Designing a minibinder against glutamyl-tRNA amidotransferase

An arginine projects from a helix of this bacterial glutamyl-tRNA amidotransferase, next to a methionine, in a site that mixes charged and hydrophobic side chains. Every structure and binding outcome here is computed, not measured.

The target sequence: MARIDDDLKKAMLARAAERLSVLRMLKSAIKYAAIENAGASASAVPTDADVTTVLRKEVKKRQDAVAGFESGGRPELAAKEQAEIAILDEYLPTPLSPAELEEIVKASIAEVGATGKAQMGQVIKAAQAKAAGRVDGKTLSQLVQKLLP

The starting binder, 92 residues long: GLNLNPEEMFELFLAYMADPFITEVARKFFRLFGINVDFEELDHLYARYRDAKREFDVVSLNSKDPEEVEAARRALRRAKDRTIAALQRMLN

Backbone model:
Amino acid sequence: MARIDDDLKKAMLARAAERLSVLRMLKSAIKYAAIENAGASASAVPTDADVTTVLRKEVKKRQDAVAGFESGGRPELAAKEQAEIAILDEYLPTPLSPAELEEIVKASIAEVGATGKAQMGQVIKAAQAKAAGRVDGKTLSQLVQKLLP
Amino acid sequence: GLNLNPEEMFELFLAYMADPFITEVARKFFRLFGINVDFEELDHLYARYRDAKREFDVVSLNSKDPEEVEAARRALRRAKDRTIAALQRMLN
């Protein structure tokens, strides 16, 4: 949140209209997600998890639109969406490299003591905790399956 | 006077939100004169409209199911109507 607020001010001073628009929409989405996630809670302060969840959702909506616009013959609309994705990506955690992810999966296999697919769910759970949101679940599941003995 | 029908009100909203520099100047102006406009709500309404428009455009382009297209059109209309209702509250 603090970085987003600072970057809003910078975008205003630089007159970066597209960037300012995207960041305003992102800030709004984070605020309203925090309110919804709080439920009956007294606090509506967004957490780092709220921010990451919103960012991934906002990117996914636009990625789906890119695919739809490309398949429908509207590459100019796809390019607009891609430009917004690039701005949003600045705020996502750096993805794990393949080497980093492999190390996490191997460590998780060892921690669980996994000897086969019977423990795949346990390995995935341990690896998800170590990855801290820096990998999607499908990518992680595929690698666990590949590396399990 | 300056009585706008709902369609004119929505078109001004879109023009206003399309220029983020103008929205920042308007925020400072309204605060200086004590005019109480909920700019966070405007950002939220704009974001909801943009989401509905994106979905409608993709579905209209690619879907062969008239019900899917019509559902997306209704969602876009609802986002527009919510914005108009909020603007009427803020200006009246």

That arginine is the target's Arg24. The binder meets the site with a loop, its second helix and a long stretch of its third. Each step mutates the parent sequence, meaning the best design so far, and is judged against it.

Q: Binder His44 rests on target Tyr32, and binder Leu61 on target Phe69, Gly72 and Arg74. Does H44K/L61H hurt or help binding?

A: It hurts badly in the prediction, and the binder no longer settles into a reliable pose. Both mutations disturb contacts with aromatic rings, and either could be responsible.

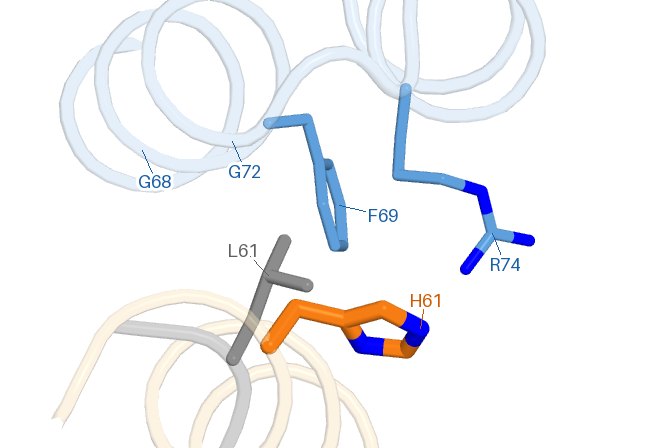
L61H near target Gly68, Phe69, Gly72 and Arg74, with the old side chain gray, the new one orange and target residues blue. Only one of the repeated predictions is pictured each time, with dashes for its possible hydrogen bonds; some don't hold up in repeat predictions, and the text doesn't count them.

Q: Binder Arg50 lies against target Met25 and pairs with Glu84, close to the like-charged Lys80. Does R50P damage binding?

A: It does; predicted binding suffers. Pro50 makes no lasting target contact. Losing the salt bridge and packing probably matters, and proline may also distort the third helix.

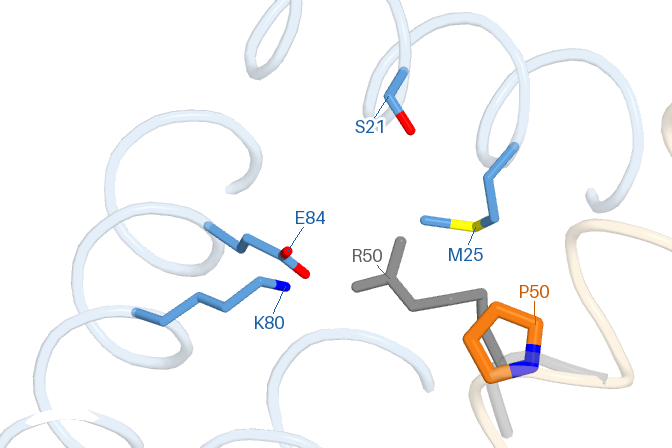
R50P near target Ser21, Met25, Lys80 and Glu84.

Q: Binder Glu40 pairs with target Lys31, while binder Arg54 bridges to target Glu81 and Glu84 and touches Arg62 and Ala65. Does binding rise after E40R/R54A?

A: No, it is predicted to fall sharply, leaving the pose uncertain. One mutation puts a positive charge by a lysine and the other removes the glutamates' partner, so both are plausible culprits.

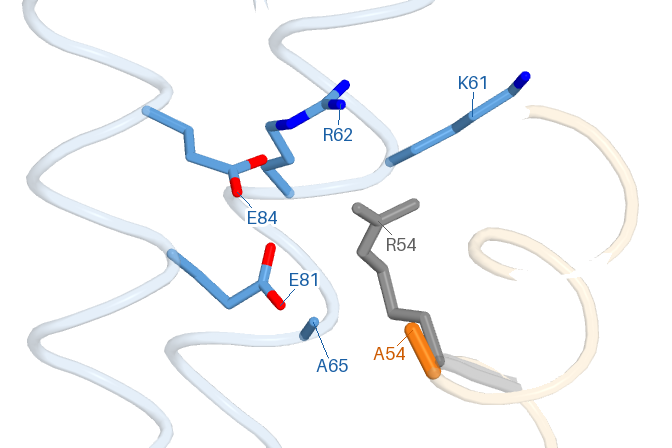
R54A laid onto the parent's pose, near target Lys61, Arg62, Ala65, Glu81 and Glu84.

Q: Binder Arg50 and Arg54 share target Glu84, with Arg54 also reaching Glu81. Does R50I/R54I hurt or help?

A: It hurts modelled binding. Ile50 keeps the contact with target Met25 and Ile54 finds Phe69, but the salt bridges are gone. Hydrophobic packing seems a poor substitute for charge beside these glutamates.

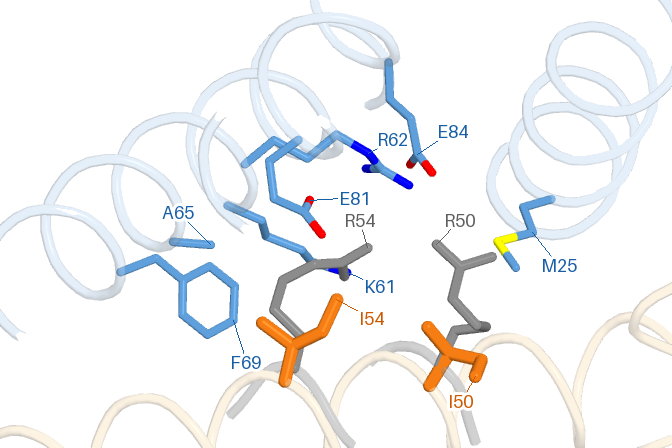
R50I and R54I near target Met25, Phe69, Glu81 and Glu84.

Q: Neither Asp19, in the binder's loop, nor Phe39, in its third helix, touches the target consistently. Does D19N/F39E damage binding?

A: It doesn't; predicted binding improves, and this becomes the parent sequence. Asn19 stays clear of the target, but Glu39 forms a salt bridge with target Arg24. That arginine gives up its bonds to binder Thr23 and Glu24 and now meets binder Met17. The new charge pair is a likely contributor, though the two mutations are never tested apart.

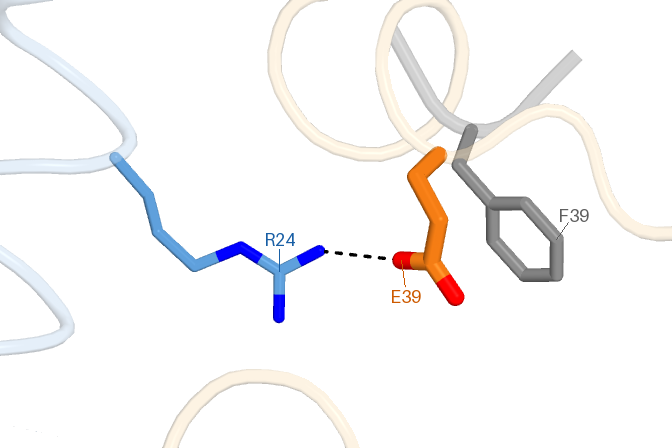
F39E beside target Arg24.

Q: Binder Asp43 now both touches and pairs with target Arg24, and binder Tyr46 covers target Met25. Does binding rise after D43L/Y46K?

A: No, computed binding drops steeply. Leu43 and Lys46 touch the same partners, but leucine cannot form the salt bridge, and lysine probably suits a methionine less well than an aromatic ring does.

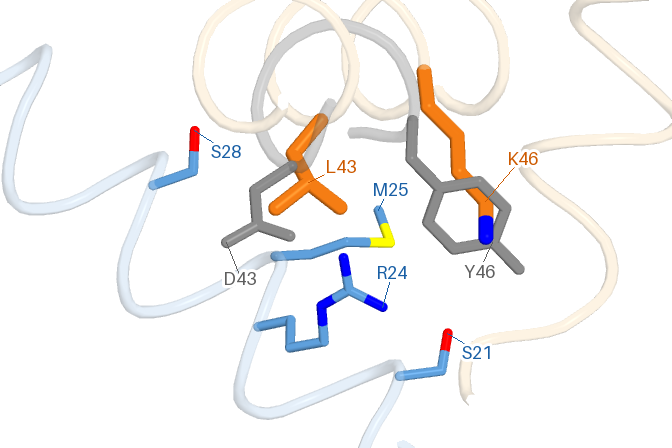
D43L and Y46K near target Ser21, Arg24, Met25 and Ser28.

Q: Binder Val58 sits on target Ala65 and Phe69, and binder Asn62 hydrogen-bonds to the backbone of target Gly68. Does V58L/N62Q hurt or help?

A: Neither, by prediction, so the parent stays. Leu58 extends its packing to target Gly68, which Gln62 only grazes. A gain may offset a loss, or both changes may matter little.

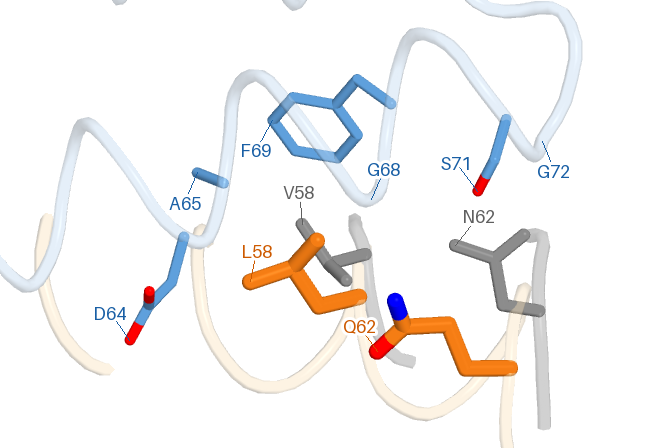
V58L and N62Q near target Ala65, Gly68, Phe69 and Ser71.

Q: Binder Asp43 pairs with target Arg24, and binder Asp51 with target Lys61, near the like-charged Glu58. Does D43E/D51E damage binding?

A: It does; modelled binding suffers greatly. Glu51 keeps its salt bridge, but target Arg24 loses its pairing with both binder positions 43 and 39. The charges are unchanged, so side-chain length may be the problem.

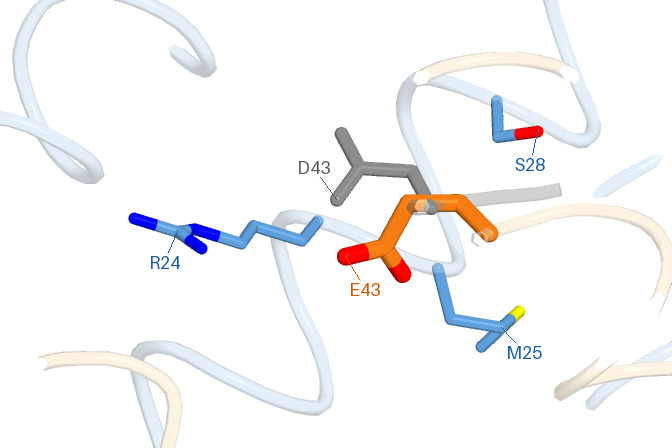
D43E near target Arg24, Met25 and Ser28.

Q: Binder Glu24 leans on target Met12, and binder Asp43 pairs with target Arg24. Does binding rise after E24G/D43E?

A: No, the prediction has it falling. Gly24 loses touch with the target, and glycine may loosen the second helix. Glu43 holds its salt bridge this time, so the longer acid can pair here, although both designs carrying it fare worse.

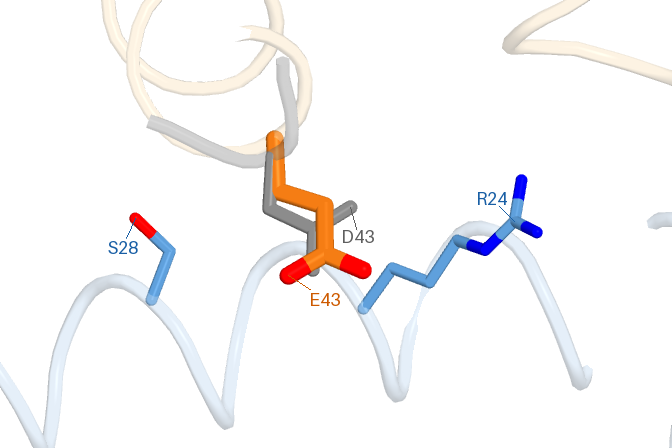
D43E near target Arg24 and Ser28.

Q: Binder Met17 lies along target Arg24, and binder Asp57 against target Phe69. Does M17Y/D57L hurt or help?

A: Neither; computed binding is about level, and the parent is kept. Tyr17 and Leu57 keep the same partners, and binder Asn62 gains a hydrogen bond to target Ser71. Leucine looks a better match for a phenyl ring, but the pair brings no net benefit.

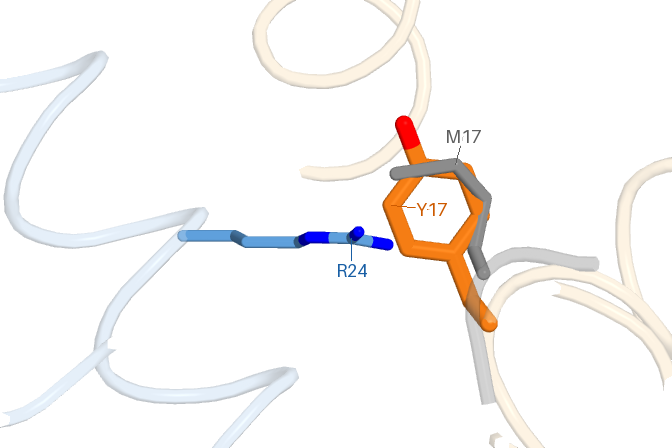
M17Y beside target Arg24.

Q: Binder Val37 sits in a loop, without a regular target contact. Does V37A damage binding?

A: It doesn't; binding is predicted to improve, making this the new parent sequence. Ala37 is also away from the target. Elsewhere, binder Asn19 settles on target Ala17 and binder Phe21 on target Met12 and Ala17, while binder Met17 and Pro20 shed contacts. Much the same shift accompanies E24G/D43E, so the contacts alone don't explain the gain.

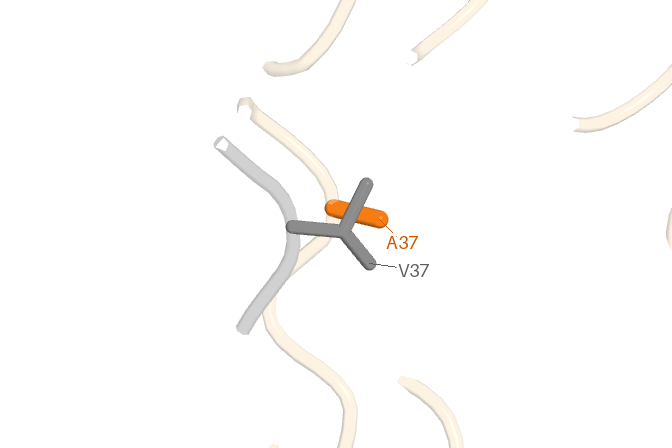
V37A, with no target residue near enough to draw.

Q: Binder Asn19 now rests on target Ala17. Does binding rise after N19M?

A: No, it falls heavily in the model. Met19 merely brushes target Leu20, and binder Phe21 comes away from target Met12, Ala17 and Leu20. The compact, polar asparagine may support a loop shape that seats the phenylalanine.

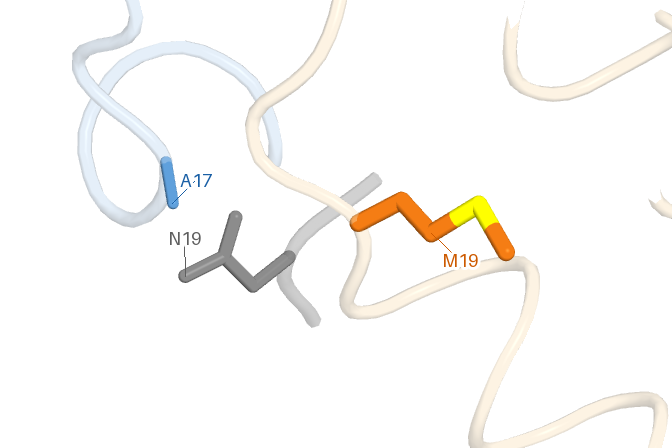
N19M beside target Ala17.

Q: Binder Met17 now only skims target Ser21 and Arg24. Does M17A hurt or help?

A: It hurts predicted binding severely. The binder's Ala17 just reaches target Ser21, while its Asn19 slips off target Ala17 and its Phe21 off target Met12 and Leu20. Since the tyrosine variant holds level, bulk at this position may help support the neighboring loop.

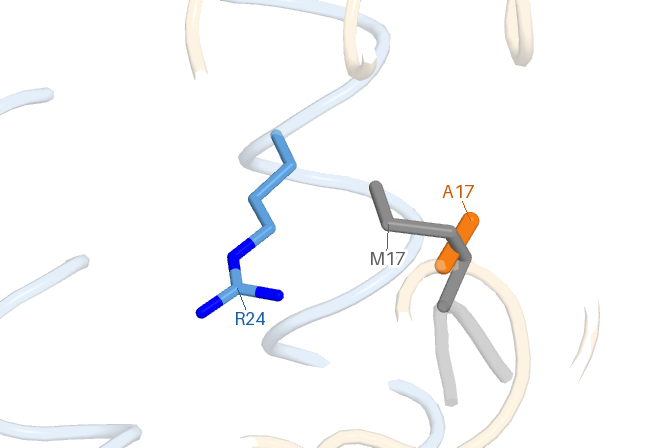
M17A beside target Arg24.

Q: Binder Ala47 touches target Met25. Does A47L damage binding?

A: It doesn't; modelled binding is stable, and the parent stands. Leu47 keeps that contact and also reaches target Ser28 and Ala29. There seems to be room here, but little reward for filling it.

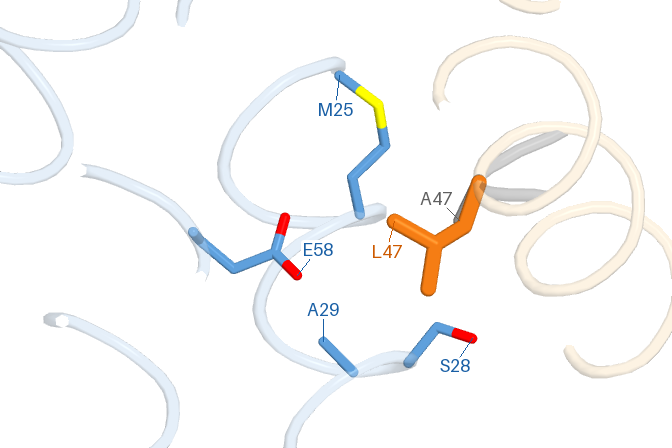
A47L near target Met25, Ser28, Ala29 and Glu58.

Q: Binder Met17 lightly touches target Ser21 and Arg24, and binder Asp51 pairs with target Lys61. Does binding rise after M17F/D51G?

A: No, a large fall is predicted. Phe17 and binder Tyr16 lie against target Arg24, but binder Asn19 and Phe21 lose contacts, and Gly51 has no steady partner. The disturbed loop, the missing salt bridge and a glycine within a helix could each contribute.

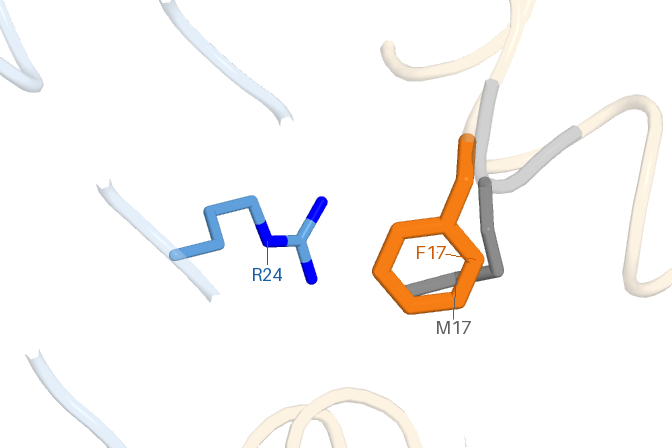
M17F beside target Arg24.

The best design overall carries D19N/V37A/F39E. It is predicted to bind far better than the start, and its interface is modelled with confidence.

Its sequence: GLNLNPEEMFELFLAYMANPFITEVARKFFRLFGINADEEELDHLYARYRDAKREFDVVSLNSKDPEEVEAARRALRRAKDRTIAALQRMLN

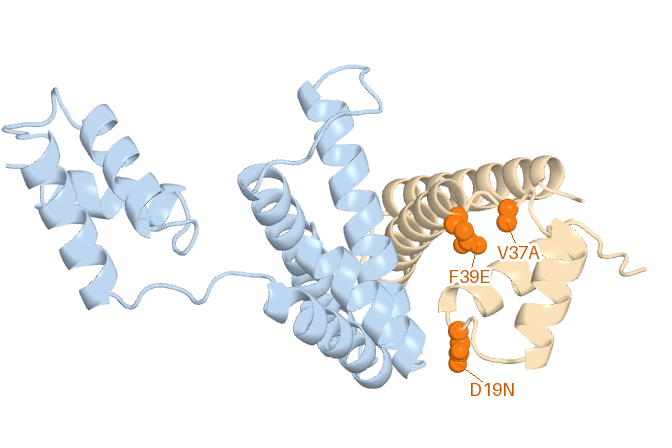
The final complex, with the target pale blue, the binder pale orange and the side chains that differ from the start as orange spheres.

So what does this target want? The predictions favor matched charges along the binder's third helix: Glu39 and Asp43 for target Arg24, Glu40 for Lys31, Asp51 for Lys61, and arginines at 50 and 54 for the Glu81 and Glu84 patch. Between and beyond these, they favor binder Tyr46 on target Met25, binder His44 on target Tyr32, and hydrophobic residues at 58 and 61 against target Phe69. Much of this evidence comes from paired mutations, so individual shares are uncertain.

In the binder's loop, the predictions favor Phe21 seated among target Met12, Arg15, Ala17 and Leu20, with Asn19 and a sizeable residue such as Met17 nearby. Away from the interface, they prefer alanine to valine at binder position 37.

They disfavor trading salt bridges for hydrophobic contacts, putting proline or glycine in the helices, lengthening Asp43 or Asp51 in the combinations tried, and unsettling the loop. Larger side chains at binder positions 47 and 58 appear tolerated, but their extra contacts bring no predicted gain.